Q: How can a nanobody grip a site where greasy side chains from helices and strands lie among polar groups and exposed backbone? The target is an Arm DNA-binding domain-containing protein from Bacteroidaceae.

Target sequence: MKTNRSTFSILFYPNTSKIKKSGACPIVGRITVDGKNTTFSTGLEIMPDDWDNQTGTAKGQSKESVTINKQIEKLRNEISSHYNNMVQ

Starting nanobody: QVQLQESGGGLEQAGDSLRLSCAASGLTLGLPVAGWFRQAPGKEREFVAYIRLDDGSTYYTNSVKGRFTISRDNAKNTVYLQMNSLKPEDTAVYYCARGYPLGDLRYELSYKYWGQGTQVTVSS

Co-folded model of the target and the binder:
């Protein structure tokens, strides 16, 4: 089988092009299906220094970081589940 | 968990206007697409319109272009369908739906959460 099977990925990252007066940036979700991407606002924000680009998650164990990571994982799971339902 | 409630349906005369609302509750974080579908008696449910909640972009099925307007109030987590110049063929149960920007947003399968529907009846 060639790589013609559907491919799917999600990336979350702070949009540093839209830094707010507080220094926080909105967190954007990027969905890529078969090399085509679309983005959406998650409604979350984070200080860029609190974001770990390697893991795509908030750093540390603060209440804010734990809450953000829980919400991001919920989004990832919901979107992944929906994608899997659509390709069945 | 996510619950969608349509309201604003009713009986109207042809040529009249009606505004539907769809309020979302529960954990709606990151559901950036909202759509309206309708089902006339004895027919399959069909696409009416969708809106991207993050950028406001919209798309309409041909039979409603110029007559219907989908809009949003993100602060109230509510989506609206303004229906002008109503025709008897607009008679249907109207459903709102929410989902992600995956697949063709004109298809029901692209939407994860659905409301229970509100009846719109247009007499001639």
């Amino acid at each position: 089988m060639k790589t013609n099977r559907s491919t799917f990925s999600i990336l979350f990252y702070p949009n540093t092009s839209k830094i707010k007066k507080s220094g926080a940036c909105p967190i954007v979700g990027r969905i890529t299906v078969d090399g085509k991407n679309t983005t959406f606002s998650t409604g979350l924000e984070i200080m860029p220094d609190d974001w770990d680009n390697q893991t795509g998650t908030a750093k540390g164990q603060s209440k804010e970081s734990v809450t953000i990571n829980k919400q991001i994982e919920k989004l990832r799971n919901e979107i992944s589940s929906h994608y899997n339902n659509m390709v069945q | 968990q996510v619950q969608l409630q349509e309201s604003g349906g009713g009986l109207e005369q042809a040529g009249d206007s009606l505004r539907l609302s769809c309020a979302a509750s529960g954990l709606t974080l990151g559901l950036p697409v909202a759509g309206w579908f309708r089902q006339a008696p004895g027919k399959e449910r069909e696409f009416v319109a969708y809106i991207r909640l993050d950028d406001g972009s919209t798309y309409y099925t041909n039979s409603v272009k110029g007559r219907f307007t989908i809009s949003r109030d993100n602060a109230k987590n509510t989506v609206y369908l303004q229906m002008n110049s109503l025709k008897p063929e607009d008679t249907a149960v109207y459903y709102c739906a929410r989902g992600y920007p995956l697949g063709d947003l004109r298809y029901e399968l692209s939407y994860k959460y659905w409301g229970q529907g509100t009846q719109v009846t247009v007499s001639s």

A: It has to cover the greasy surface while giving buried polar groups hydrogen-bond partners. Every structure and outcome here is predicted by a model, with no binding measured. Numbering runs sequentially along each chain, and each trial changes the nanobody's best version so far, the parent sequence.

Q: What does Tyr100 to Ile do in CDR3?

A: It is expected to reduce affinity sharply. Tyr100 hydrogen-bonds to the target's Glu78 and lies against Glu78, Ile79 and His82. With Ile, the model finds no reliable placement, suggesting that a short, branched side chain cannot replace the ring.

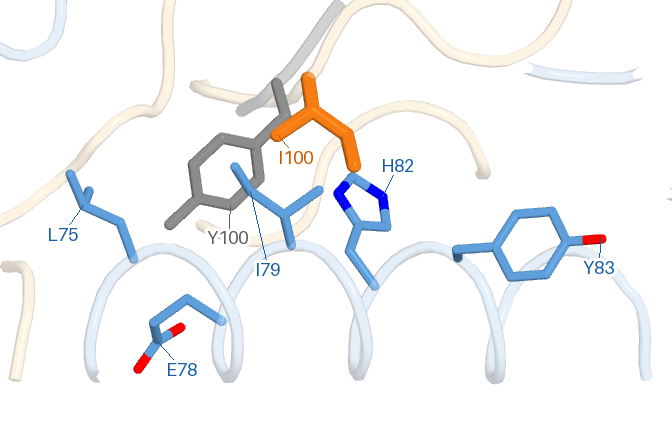
Tyr100 to Ile near Glu78, Ile79 and His82, with the old side chain gray, the new one orange and target residues blue. These views use one predicted model apiece and draw its polar contacts as dashes; the text follows the consensus of the predictions, so the two can differ.

Q: What about Leu29 to Ala with Leu102 to Gly?

A: The pair comes out far behind in the prediction. Leu29 in CDR1 touches the target around Leu44 and Leu75, while Leu102 in CDR3 meets its Ile31, His82, Tyr83 and Met86. Trimming both leaves the docking uncertain, probably through lost hydrophobic contact, though their shares are unknown.

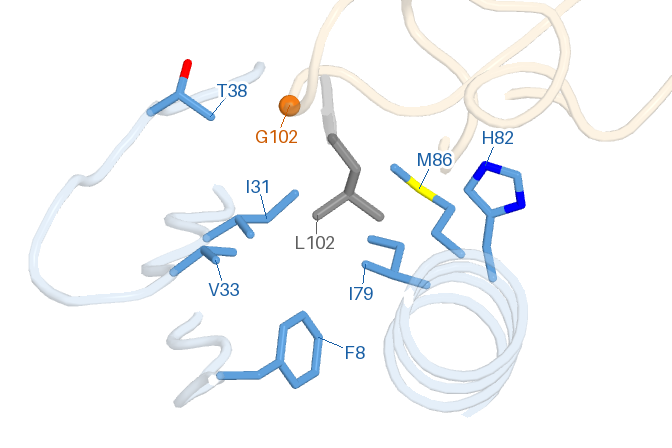
Leu102 to Gly, laid onto the earlier pose, near the target's Ile31, His82 and Met86.

Q: And Gly30 to Ser in CDR1?

A: This is expected to enhance affinity. Glycine only grazes the target, whereas serine hydrogen-bonds to the backbone of its Ser41 and rests against Thr42. A small hydroxyl seems to suit this exposed strand. The binder's Lys112 also gains a salt bridge to the target's Glu78. Ser30 joins the parent sequence.

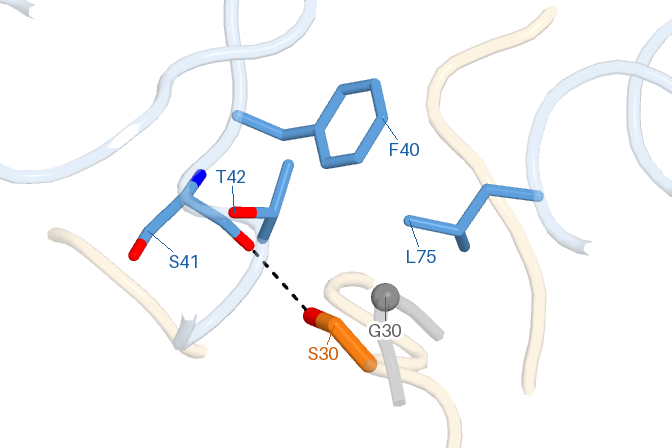
Gly30 to Ser beside the target's Ser41 and Thr42.

Q: How do Tyr107 to Arg and Ser110 to Asp fare in CDR3?

A: The calculation favors them, and both are kept. Tyr107 has no lasting contact, and Arg only brushes the target's Met86. Position 110 bonds to the target's His82 through its backbone either way, so these contacts do not explain the gain.

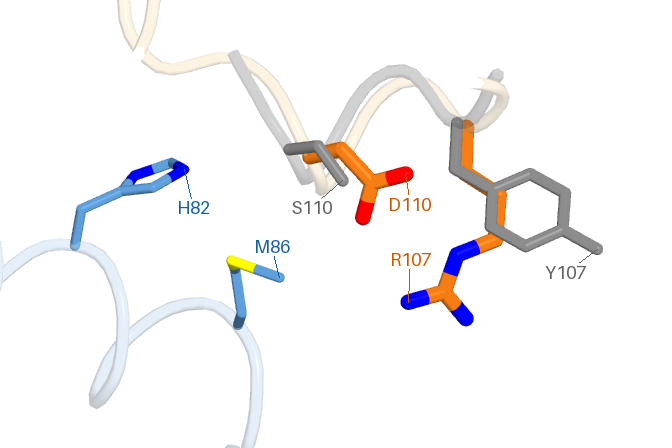
Tyr107 to Arg and Ser110 to Asp, with the target's His82 and Met86.

Q: What happens with Leu109 to Arg and Tyr113 to Lys?

A: The variant is expected to be a much weaker binder. Position 109 skims the target's His82 and Met86 before and after, but Lys113 loses the tyrosine's hydrogen bond and packing with the target's Glu78. That loss may matter, although neither change is isolated.

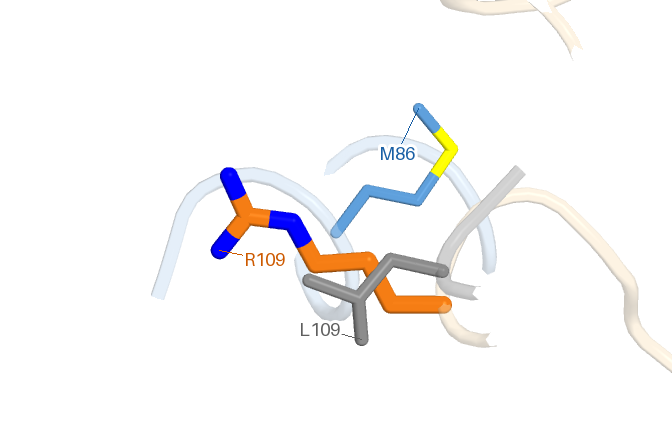
Leu109 to Arg near the target's Met86.

Q: And Leu29 to Phe with Tyr100 to Trp?

A: They come out ahead in the prediction. Phe29 keeps leucine's contacts with the target's Lys74, Leu75 and Glu78. Trp100 gives up the hydrogen bond to Glu78 but spans Leu75, Glu78, Ile79 and His82. The binder's Tyr113 also loses its bond to Glu78. Broader rings on the helix plausibly outweigh these losses, and both changes carry forward.

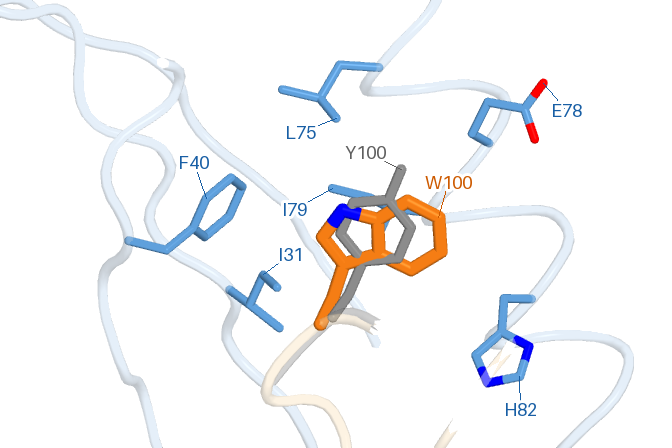
Tyr100 to Trp among the target's Leu75, Glu78, Ile79 and His82.

Q: What of Trp100 to Phe with Asp110 to Ser?

A: The calculation disfavors this pair. Phe100 retains the target's Leu75, Glu78 and Ile79 but loses His82, while Ser110 keeps the backbone bond to His82. The smaller ring may cover too little, though serine could contribute.

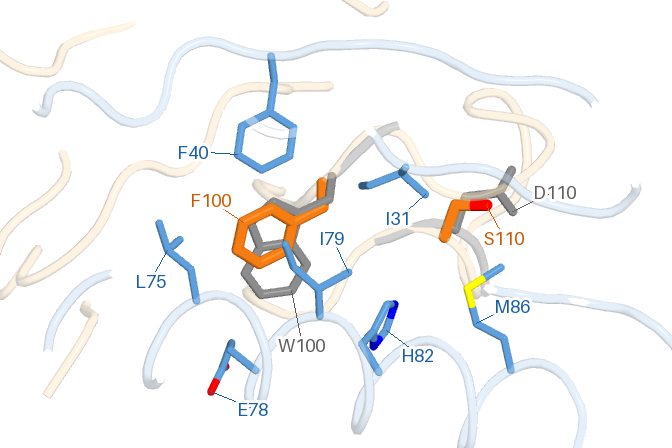
Trp100 to Phe and Asp110 to Ser, with the target's Leu75, Ile79 and His82.

Q: What does Pro101 to Gly do?

A: It is expected to reduce affinity. Proline sits against the target's Ile31, Thr38 and Phe40, whereas glycine only grazes Thr38. The ring probably supplies both nonpolar surface and stiffness in CDR3.

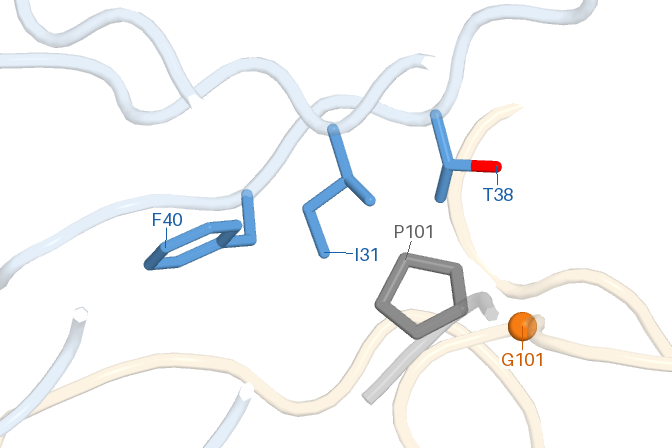
Pro101 to Gly beside the target's Ile31, Thr38 and Phe40.

Q: And Pro101 to Gly together with Leu102 to Ile?

A: This comes out behind the parent sequence in the prediction. Gly101 again sheds packing. Ile102 keeps the target's Ile31, Tyr83 and Met86 and adds Val33, but loses Phe8, Ile79 and His82. Since glycine alone is already disfavored, isoleucine's own effect is unclear.

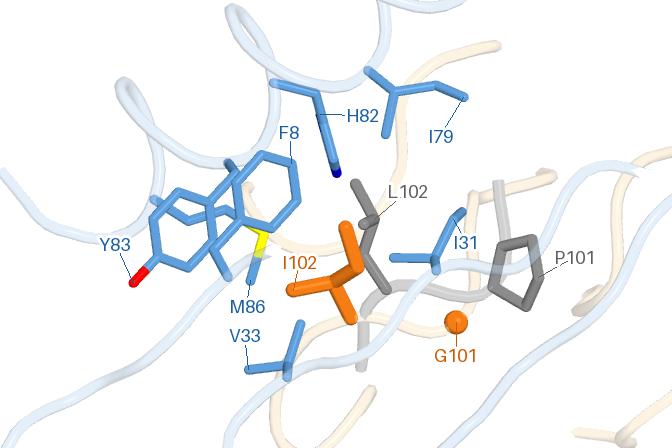
Pro101 to Gly and Leu102 to Ile, with the target's Phe8, Ile31, Val33 and Tyr83.

Q: How about Leu102 to Phe with Asp110 to Asn?

A: A much weaker binder is expected. Phe102 keeps all of leucine's partners and adds the target's Val33, while Asn110 trades the backbone bond to the target's His82 for contact with Met86. Crowding by the ring or the missing bond could be responsible.

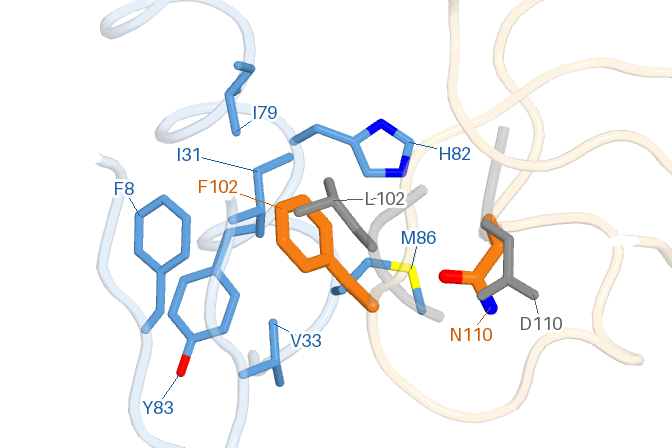
Leu102 to Phe and Asp110 to Asn, with the target's Val33, His82 and Met86.

Q: What about Tyr113 to His?

A: It is strongly disfavored by the calculation. In this parent sequence, Tyr113 only brushes the target's Glu78, and histidine makes no lasting contact. So small a loss hardly explains the outcome; tyrosine may help support CDR3.

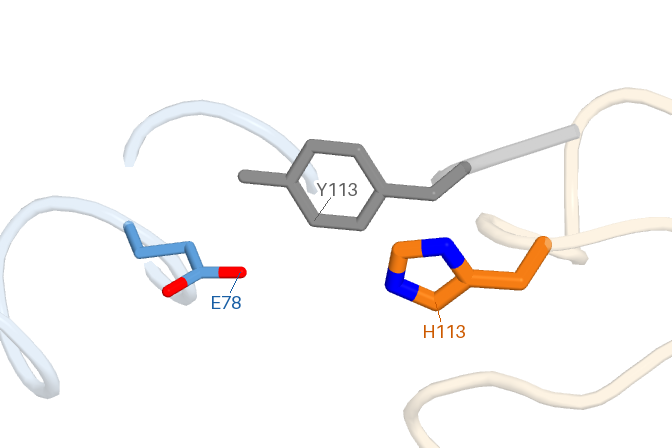
Tyr113 to His near the target's Glu78.

Q: And Trp100 to Arg?

A: Affinity is expected to drop steeply. Tryptophan covers the target's Leu75, Glu78, Ile79 and His82, but arginine yields no dependable docking. Although it could in principle pair with Glu78, a flexible, charged chain seems ill suited to this largely greasy patch.

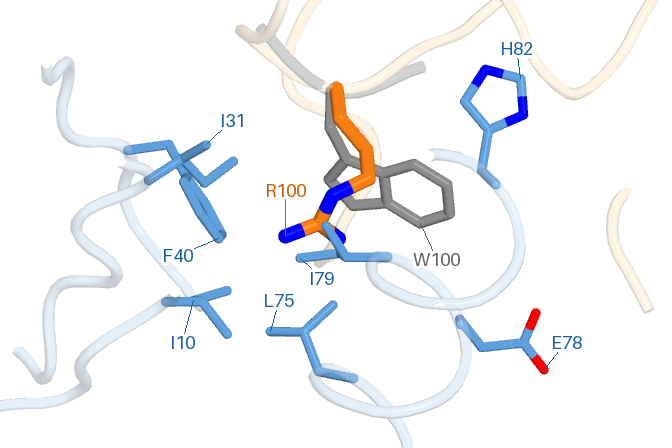
Trp100 to Arg, laid onto the earlier pose, near the target's Leu75, Glu78, Ile79 and His82.

Q: What follows from Tyr111 to Val?

A: It falls far behind in the prediction. Tyrosine makes only glancing contact with the target's His82, valine makes none that persists, and the nanobody shifts on the target. The ring may help hold CDR3 in shape.

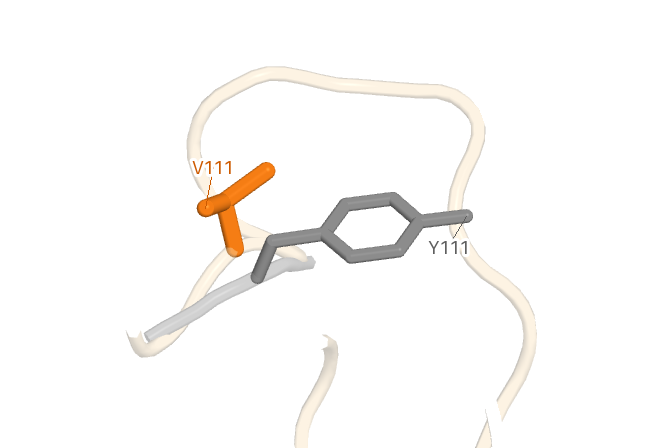
Tyr111 to Val, with the old binder laid onto the new pose and no target residue close enough to draw.

Q: How does Lys112 to Leu fare?

A: It is expected to be a far weaker binder. Lysine lies against the target's His82; leucine does too, and adds Glu78, so packing does not explain the decline. Removing a positive charge near that glutamate might, though this parent sequence shows no salt bridge there.

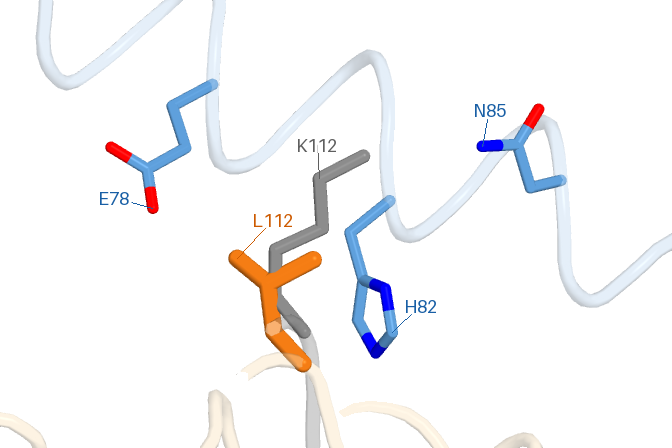
Lys112 to Leu near the target's Glu78, His82 and Asn85.

Q: What about Arg52 to Asn and Asp54 to Arg in CDR2?

A: The calculation heavily disfavors them. Arg52 hydrogen-bonds to the target's Thr38 and the backbone of Thr39, and Asp54 to the backbone of Ser41. Asn52 has no lasting contact and Arg54 merely skims the threonines, which likely leaves the strand poorly anchored.

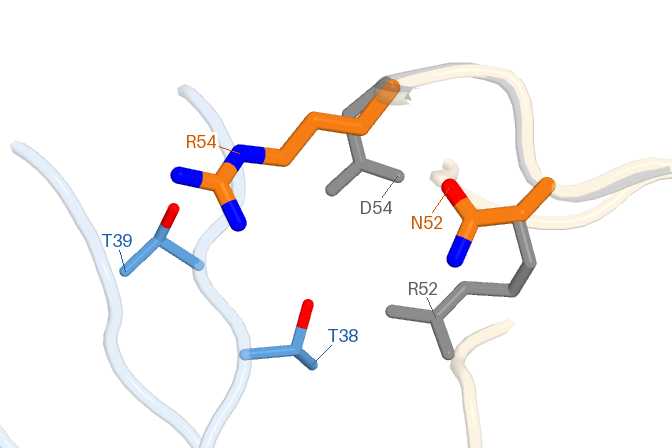
Arg52 to Asn and Asp54 to Arg near the target's Thr38 and Thr39, with the old binder laid onto the new pose.

Q: And Gly103 to Phe with Tyr111 to Gln?

A: These are expected to reduce affinity greatly. Gly103 grazes the target's Met86, while Phe reaches Val33, Tyr83 and Met86. Gln111 replaces a glancing contact with a backbone bond to the target's His82. However, the binder's Leu102 loses the target's Phe8 and Ile79. The new ring may displace it, or losing Tyr111 may unsettle the loop.

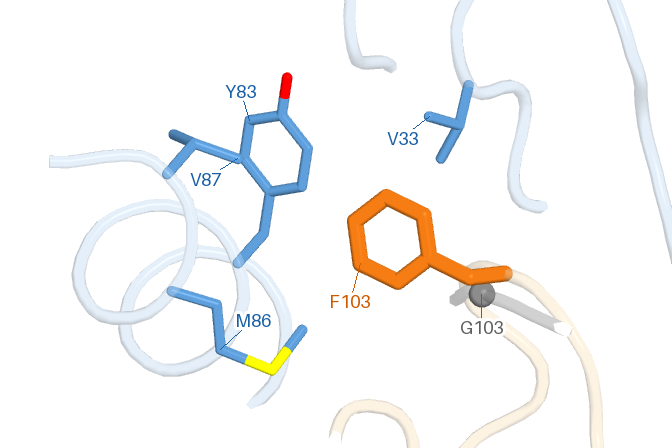
Gly103 to Phe beside the target's Val33, Tyr83 and Met86.

Q: Which design is best overall?

A: The one carrying Leu29 to Phe, Gly30 to Ser, Tyr100 to Trp, Tyr107 to Arg and Ser110 to Asp. It comes out far ahead of the start, with a confidently predicted interface.

Final sequence: QVQLQESGGGLEQAGDSLRLSCAASGLTFSLPVAGWFRQAPGKEREFVAYIRLDDGSTYYTNSVKGRFTISRDNAKNTVYLQMNSLKPEDTAVYYCARGWPLGDLRRELDYKYWGQGTQVTVSS

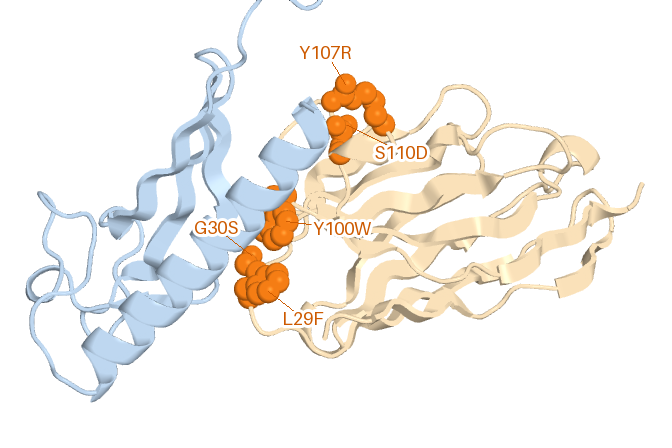
The whole final complex, with the target pale blue, the binder pale orange and side chains that differ from the start as orange spheres.

Q: What does this target want from a binder?

A: The predictions favor a hydrophobic CDR3 core: a broad aromatic at 100 over the target's helix from Leu75 to His82, proline at 101 against its Ile31 and Phe40, and leucine at 102 between helix and strands. Phe29 extends the helix coverage, though its benefit is seen only alongside Trp100.

Around that core, they favor hydrogen bonds from the binder's Ser30, Arg52 and Asp54 to the target's strand from Thr38 to Ser41, and from the backbone at 109 and 110 to its His82. Arg107 and Asp110 are favored as a pair.

They disfavor Ile or Arg at 100, Gly at 101, and the replacements tried for Tyr111, Lys112 and Tyr113, despite those residues' light contacts. Variants with Phe at 102 or 103 also fall behind, each with a second change, so extra contact alone is no promise of higher predicted affinity.